# Around an Exposed Tryptophan: Designing a Binder for Gamma-Glutamylcyclotransferase

Let's begin with a tryptophan. It sits on a helix of our target, a bacterial gamma-glutamylcyclotransferase (the chain used may be a single domain of it), and it offers a broad aromatic surface to any partner.

Target sequence: MKHPKVWTFFYGSYINLNVLHQVDLVPEHYEVARLNGFDIQIRPLANLVRSDQHCVYGIVATATHDELKRLYAHAEHVLGGVYLPEAVLTVTPDRAIRPALCYISPSMNTKPAANDYIDRIVGPARKFGFPTWYIDRLERFRP

That residue is Trp133. Close by in the site are Thr132 on the same helix, Pro131 in the loop before it, Val32 and Arg34 on one strand, Arg95 on another, and a loop containing Asp52 and Gln53. So the surface mixes greasy patches, positive charge and exposed backbone.

The binder was a minibinder of 85 residues, built from helices.

Starting design: LIRMISELEEDARSLPEEEGQRRLAAILARLKEVSPELHAEFRTRLIWALDYFFEKRARGNEEEAELARKDFKEVMEQLREALRQ

The two are predicted to dock like this:
């Protein structure tokens, strides 16, 4: 019997489906989505802050709670920061509302992002057709 | 199709949002008939670029609206170029 799956909004390096596959997370379903009311920060890793003036682009993908726990426990071990789930409403290009979990760090020690980490986000972002202004915003986080 | 694209690009700054979205939907429907491959490549890029422009225009942020308009124009030009090949 399969464990229940939930929609999860990814906005960092996990928007790359190959990266998810390499960590044994193979979504049954995924699609591009936009999350309003947040702004992306990449210092040193992708994270979100509330901002009425901004939005974030990413993917929503199905995952089990065990897959998500494993994924973000590894991030905590390697980086020392904690990502916690928050319920959000994302919007697809067809204007459908997609409720999802979104993992956000309540605190992250500010450090410059690595160039190769930014590459891992920008590459998939271009392939998914995220707007040019958003790609340019991501690029501004390069050291 | 190229004419439809150029007219929307030119008019977008002044169009009511609902009219702009209606014109984009017509462009996308026609594009799907002409080239499913180009439709797949450009659909999301066009939808989000135009949505963002209208959002910033509605908020009255002229600097961000102008940047969004330039991004939209760039996507439209890329589409026109692809259609000429």

Structures and binding verdicts alike are computer predictions, the verdicts resting on how well the modelled interface scored; nothing was measured. Each trial changed the best design so far, which I'll call the parent. The starting design had no placement on the target that the model could trust, so at first we can't say what the old residues touched. Do pause before each outcome and make your own guess.

## Trial 1: W48I, D51E, D71Y

Two mutations fell on the binder's helix 3: W48I swapped an aromatic for a smaller greasy residue, and D51E lengthened an acid. On helix 4, D71Y replaced an acid with an aromatic. The old contacts were unknown.

Put simply, the three together were predicted to make this binder stick to the target less tightly, and the parent stayed. The new residues had no reliable contacts either. Losing the large ring of Trp48 may have hurt, but the trial can't separate the three.

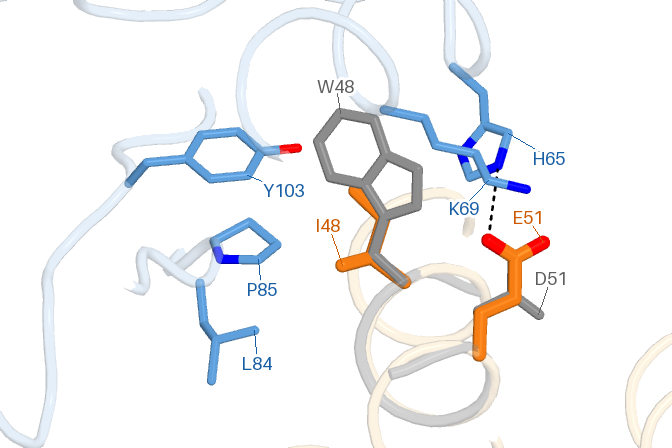
W48I and D51E, with the old binder laid onto the new pose: old side chains gray, new ones orange, and target residues His65, Lys69, Leu84, Pro85 and Tyr103 blue. In every panel, a dashed line is a polar contact in that particular model; the text goes by what most predictions agree on, which may be fewer bonds.

## Trial 2: Y52M, D71E

Y52M, on helix 3, traded an aromatic for a flexible greasy chain. D71E, on helix 4, kept the negative charge and added length. Neither old residue had a trustworthy contact.

The predicted binding call for this pair against the target was a loss, so the parent stayed. The new contacts were no clearer. Met52 lacks the ring of Tyr52, which is a possible reason, though D71E came along with it.

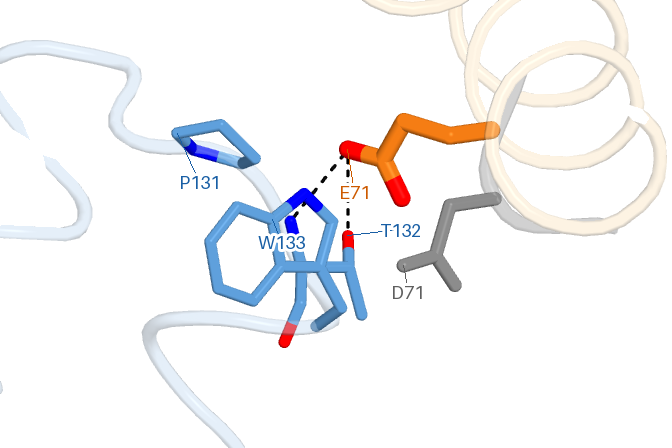
D71E, drawn with target residues Pro131, Thr132 and Trp133.

## Trial 3: K56L, R59F

Both mutations lay on helix 3, and both replaced a positively charged residue with a greasy one: K56L and R59F. What Lys56 and Arg59 had touched was still unresolved.

With both changes made, binding to the target was predicted to be poorer. The parent was kept. No dependable contacts appeared for Leu56 or Phe59, so the model gives no explanation for the loss.

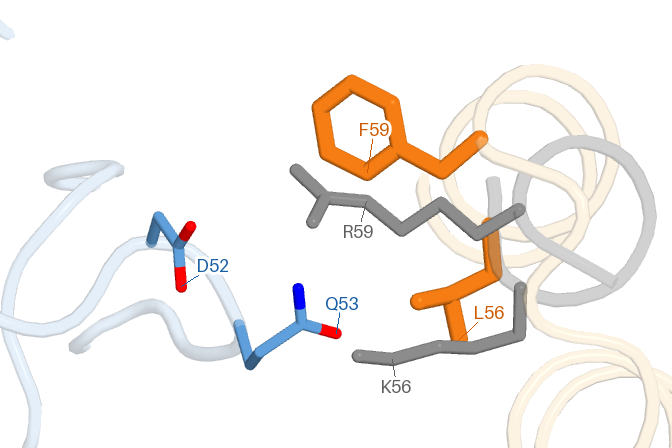
R59F and K56L, drawn with target residues Asp52 and Gln53.

## Trial 4: E55L, K56F, R59N

Helix 3 again, now with three neighbouring mutations. E55L removed an acid, K56F put an aromatic in place of a lysine, and R59N exchanged a long charged chain for a short neutral one. The old contacts remained unknown.

Relative to the parent, the triple mutant was predicted to be a poorer binder of the target, and it was dropped. Its own contacts were equally uncertain. Since the site is rich in arginine, giving up the negative charge of Glu55 may have counted against it.

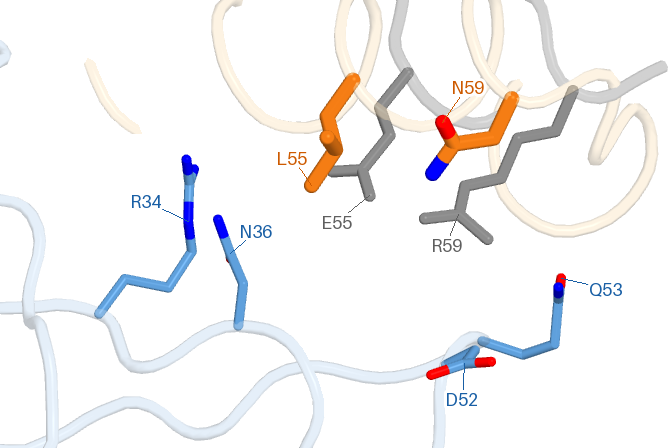
R59N and E55L, drawn with target residues Arg34, Asn36, Asp52 and Gln53.

## Trial 5: Q21E, R59Y

Q21E, on helix 2, added a negative charge. R59Y, on helix 3, replaced a positive charge with an aromatic. Neither old residue had a contact we could rely on.

Put simply, the pair was predicted to make this binder stick to the target just as before, so the parent was retained. The new residues had no dependable contacts, and nothing in the model says whether two effects cancelled or neither mattered.

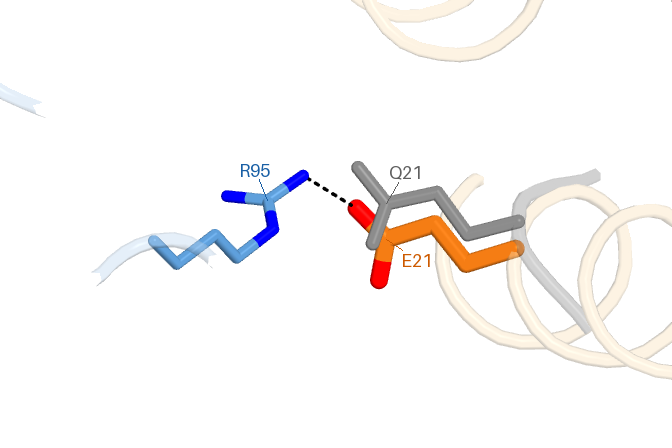
Q21E, drawn with target residue Arg95.

## Trial 6: E55A, K56E, D71A

On helix 3, E55A cut an acid back to a stub and K56E reversed a charge. On helix 4, D71A removed another acid. The old contacts were still unresolved.

The predicted binding call for the trio was a loss, and the parent stayed. No trustworthy contacts emerged. Alanine can't offer an arginine-rich surface the charge that Glu55 could, which may be part of the reason.

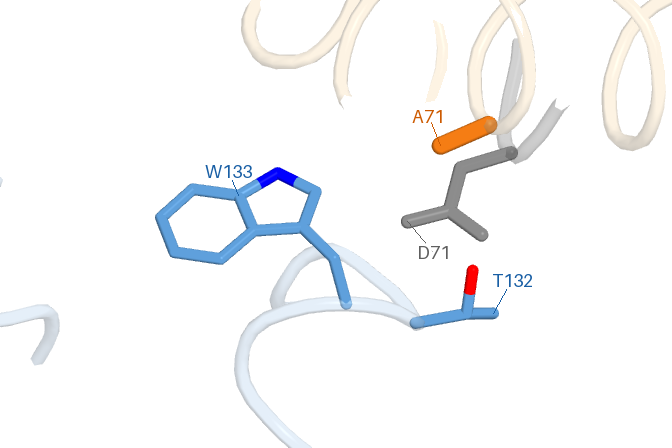
D71A, drawn with target residues Thr132 and Trp133.

## Trial 7: T44I, N61F, D71E

T44I made a helix 3 position greasy, N61F put an aromatic into the loop between helices 3 and 4, and D71E returned on helix 4. As before, the old residues had no known contacts.

With all three made, binding to the target was predicted to be better. They were carried forward as the new parent, and the model now had a placement it could trust. Ile44 lay against the target's Val32 and Pro93, Phe61 rested on Gln53, and Glu71 met Pro131 and Thr132, with a hydrogen bond to the backbone of Thr132. Greasy Ile44 suits Val32 and Pro93, a likely contributor, though credit can't be divided.

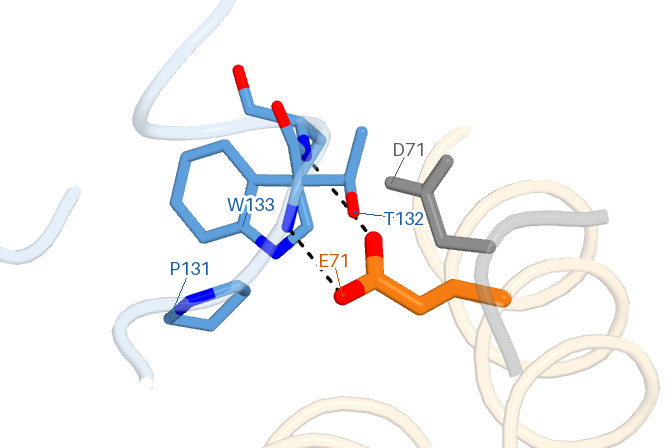
D71E, drawn with target residues Pro131, Thr132 and Trp133.

## Trial 8: I47T, K56S, E71I

Now the old contacts could be read. I47T changed a helix 3 residue resting on the target's Pro93. K56S, also on helix 3, shortened a lysine that hydrogen-bonded to the backbone of Gln53. E71I, on helix 4, replaced the glutamate touching Pro131 and Thr132 and hydrogen-bonded to the backbone of Thr132.

Relative to the parent, this was predicted to be a far poorer binder of the target, and it was discarded. The trusted placement was lost, along with any readable contacts. Isoleucine can't make the side-chain hydrogen bond that Glu71 made, one plausible cause among three.

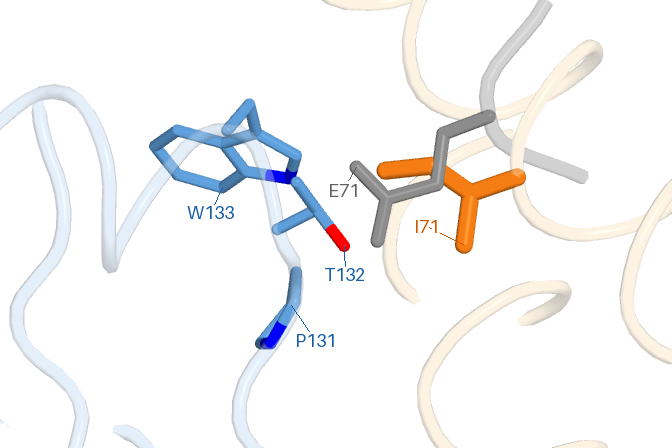
E71I, drawn with target residues Pro131, Thr132 and Trp133.

## Trial 9: W48F, L50F, K56M

All three were on helix 3. W48F changed the tryptophan that covered the target's Val32, Ala33, Arg34, Tyr57, Thr92, Pro93 and Pro131. L50F enlarged a residue with no lasting target contact. K56M removed the lysine bonded to the backbone of Gln53.

Put simply, the set was predicted to make this binder stick to the target about as before, and the parent stayed. Phe48 kept Val32, Ala33, Tyr57 and Pro131 and added Phe130, but lost Arg34, Thr92 and Pro93. Phe50 found nothing steady, and Met56 only grazed Gln53. Keeping an aromatic at position 48 may have preserved enough of the greasy contact.

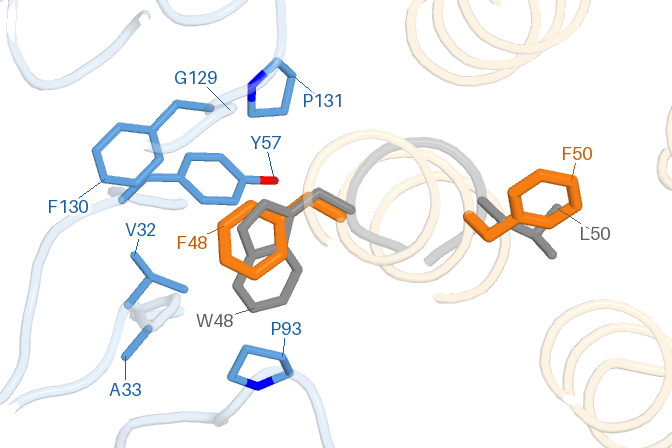
W48F and L50F, drawn with target residues Val32, Ala33, Tyr57, Pro93, Gly129, Phe130 and Pro131.

## Trial 10: E17D, K56Q

E17D shortened an acid on helix 2 that had no steady target contact. K56Q, on helix 3, replaced the charged lysine bonded to the backbone of Gln53 with a neutral, polar residue.

The predicted binding call for the pair was no change, so neither mutation was kept. Gln56 preserved the hydrogen bond to Gln53's backbone. Asp17 formed a salt bridge with the target's Arg95, as did the binder's unchanged Asp51. Those attractions look favorable on paper, yet the contacts don't explain why they brought no predicted gain.

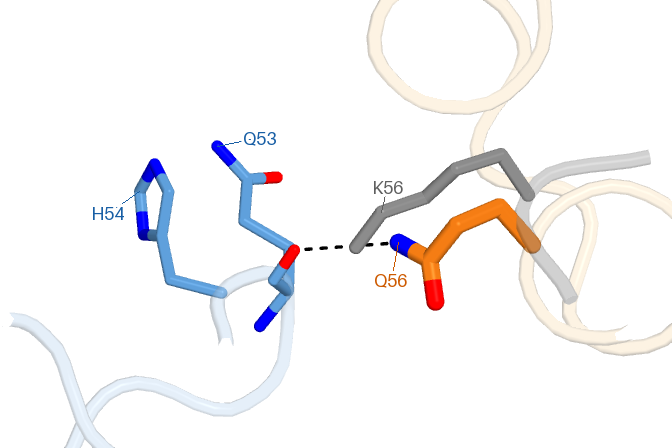
K56Q, drawn with target residues Gln53 and His54.

## Trial 11: L50H, K56Q

K56Q came back, again replacing the lysine bonded to Gln53's backbone. With it came L50H, turning a greasy helix 3 residue without a steady target contact into a polar one.

With both made, binding to the target was predicted to be better, and the pair was carried forward into a new parent. Gln56 kept its backbone hydrogen bond, and His50 just brushed Arg95. Elsewhere, Asp51 gained a salt bridge with Arg95, Tyr52 a hydrogen bond to Gln53's backbone, and Glu64 contact with His54. There were costs: Ile44 lost Val32, Arg45 lost Gly129, and Trp48 lost Thr92. The new polar contacts may have outweighed them.

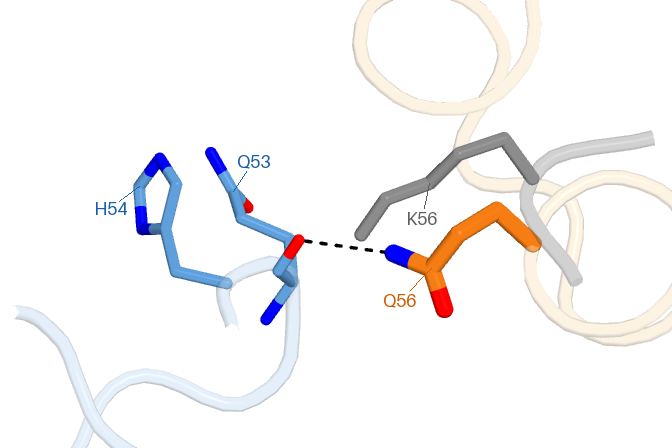
K56Q, drawn with target residues Gln53 and His54.

## Trial 12: I5V, A12I, E55D

I5V and A12I altered greasy residues on helix 1, neither in steady contact with the target. E55D, on helix 3, shortened the glutamate that held a salt bridge with the target's Arg34 and a hydrogen bond to Asn36.

Relative to the parent, the triple mutant was predicted to be a better binder of the target, and all three mutations were carried forward. Asp55 kept the salt bridge with Arg34 but gave up Asn36, while Val5 and Ile12 still touched nothing steadily. Retaining the negative charge fits the result, but the contacts don't account for the improvement.

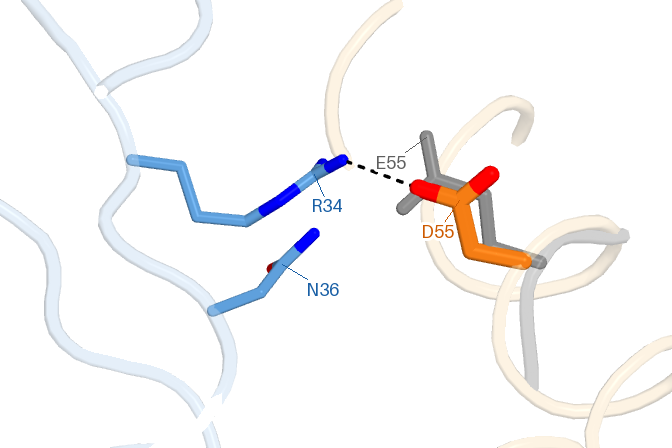
E55D, drawn with target residues Arg34 and Asn36.

## Trial 13: A40E, A68G, M76A

A40E put a charge on helix 3 where alanine had no steady target contact. On helix 4, A68G trimmed a residue that just skimmed Trp133, and M76A shortened one that touched nothing lasting.

Put simply, the set was predicted to make this binder stick to the target more tightly, and it became the new parent. Gly68 still only skimmed Trp133, and the other two stayed out of contact. Glu64, unchanged, now rested on Gln53. That is a small difference, and it doesn't clearly explain the gain.

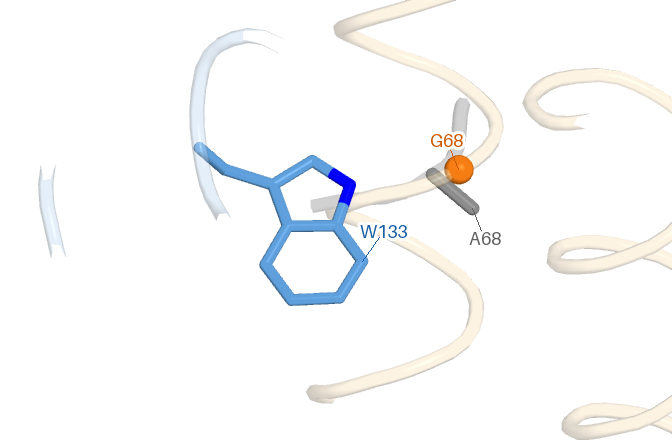
A68G, drawn with target residue Trp133.

## Trial 14: Q21E, H50E, E71N

Q21E charged a helix 2 residue lying against the target's Arg95. H50E, on helix 3, replaced the histidine that brushed the same arginine. E71N, on helix 4, shortened and neutralized the glutamate that touched Pro131, Thr132 and Trp133 and hydrogen-bonded to both the backbone and the side chain of Thr132.

The predicted binding call for the trio was a loss, and the parent stayed. Glu21 did gain a salt bridge with Arg95, and Asp51 one with Arg34. But Glu50 had no steady contact, Glu64 left Gln53, and Asn71 kept only Pro131 and Trp133. The loss of both hydrogen bonds to Thr132 may have outweighed the added charge pairs.

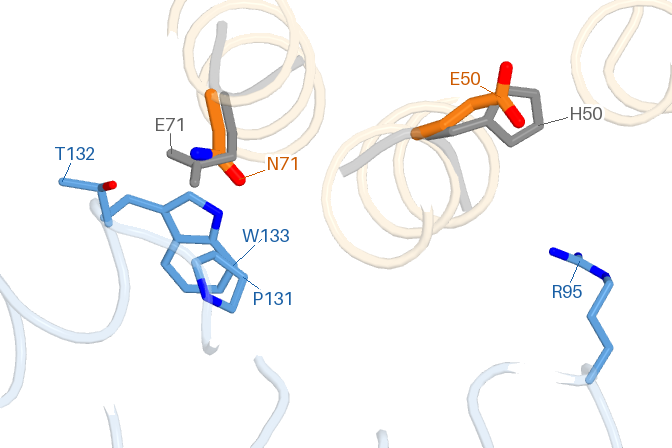
E71N and H50E, drawn with target residues Arg95, Pro131, Thr132 and Trp133.

## Trial 15: Q21D, F61H

Q21D placed a shorter acid on helix 2, where glutamine lay against Arg95. F61H replaced the loop phenylalanine covering the target's Asp52 and Gln53 with a smaller, more polar ring.

With both made, binding to the target was predicted to be poorer, so the parent was kept. Asp21 formed a salt bridge with Arg95, but His61 held only Gln53, and the binder's Arg59 lost its hydrogen bond to the backbone of Asp52. Weaker coverage of that loop is a reasonable suspect.

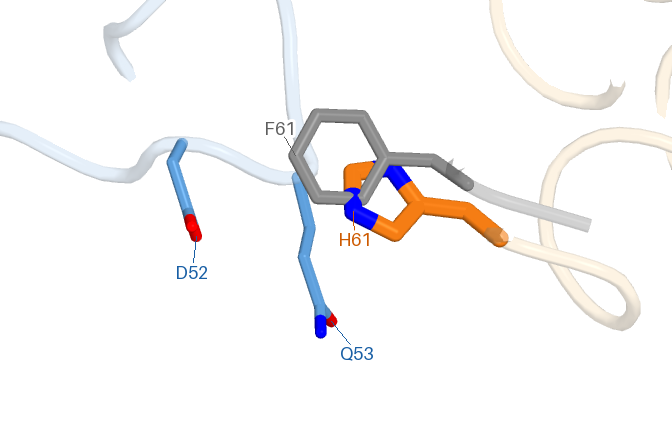
F61H, drawn with target residues Asp52 and Gln53.

## Trial 16: E64D, G68A, E71Q

All three were on helix 4. E64D shortened the glutamate that rested on Gln53 and formed a salt bridge with the target's Arg137. G68A restored alanine where glycine skimmed Trp133. E71Q neutralized the glutamate that met Pro131, Thr132 and Trp133 and hydrogen-bonded twice to Thr132.

Relative to the parent, this was predicted to be a much poorer binder of the target, and it was rejected. No reliable placement survived, so the new contacts can't be read. Removing the charge of Glu71 may have mattered, but the three effects are tangled.

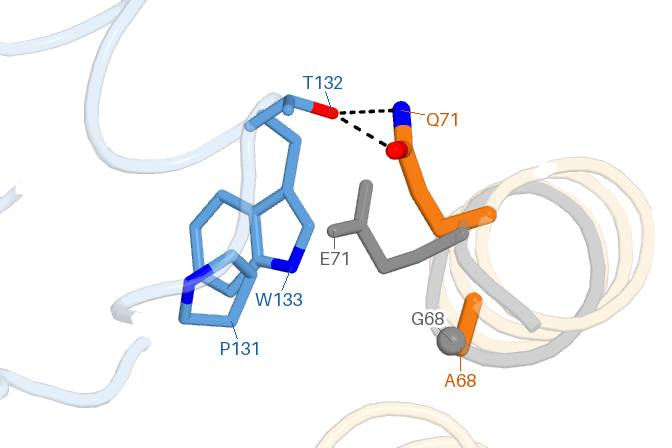
E71Q and G68A, drawn with target residues Pro131, Thr132 and Trp133.

## Trial 17: I47T, R59A, L67F

I47T returned on helix 3, where isoleucine rested on Pro93. R59A, further along that helix, removed the arginine hydrogen-bonded to the backbone of Asp52. L67F, on helix 4, enlarged the leucine lying against Trp133.

Put simply, the trio was predicted to make this binder stick to the target far less tightly, and the parent stayed. The trusted placement vanished again. Ala59 can't make the side-chain hydrogen bond that Arg59 made, a likely part of the damage, though not separable from the rest.

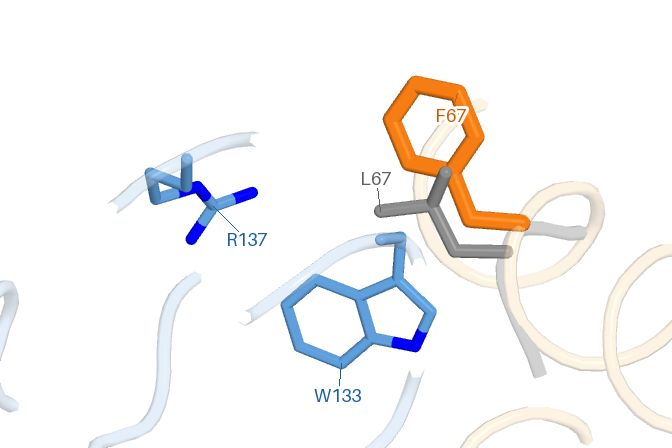
L67F, drawn with target residues Trp133 and Arg137.

## The best design, and what this target wants

The best design overall was the parent that came out of Trial 13, predicted to bind far better than the start and with a placement the model trusted.

Final design: LIRMVSELEEDIRSLPEEEGQRRLAAILARLKEVSPELHEEFRIRLIWAHDYFFDQRARGFEEEAELGRKEFKEVAEQLREALRQ

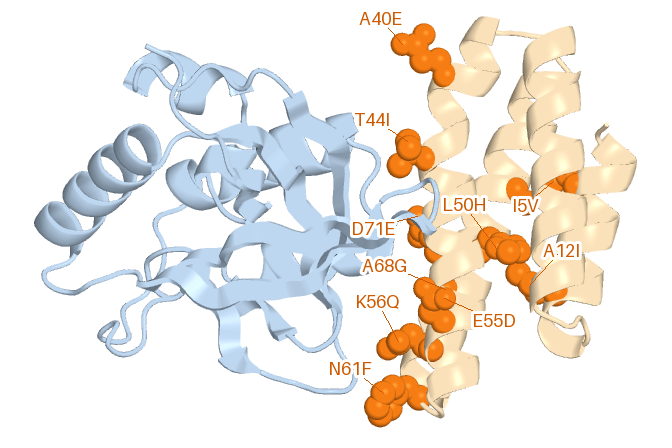
The whole final complex, with the target pale blue, the binder pale orange, and side chains that differ from the start shown as orange spheres.

What do the predictions favor? On helix 3, a greasy face: Ile44 and Ile47 against Pro93, with Trp48 spread across the strands and Pro131. Phenylalanine at 48 looked tolerable, while isoleucine there came with a loss. Tyr52 reached Arg34, Cys55 and Trp133, and its one replacement, methionine, also came with a loss.

Around that face, they favor acids facing the target's arginines: Asp51 to Arg95, Asp55 to Arg34, and Glu64 to Arg137. Position 55 fared poorly in the trials that made it leucine or alanine. Extra acids near Arg95, at 17 or 21, formed salt bridges without any predicted gain.

The Asp52–Gln53 loop suits Phe61 with polar partners: Gln56 and Arg59, each bonding to the backbone. Neither need is absolute, since methionine at 56 and tyrosine at 59 each appeared in a trial with no predicted change.

At 71, on helix 4, glutamate looks best, meeting Thr132 and Trp133. Tyrosine, alanine, isoleucine, asparagine and glutamine all came with losses, but so did glutamate itself when paired with Y52M. Leu67 adds greasy contact with Trp133.

As for what to avoid, the predictions warn against threonine at 47, which was present in two of the large losses, and against trading away Glu71. Every trial combined mutations, so these are leanings rather than proofs. The gains that came with changes on helix 1, and at 40 and 76, remain unexplained by contacts.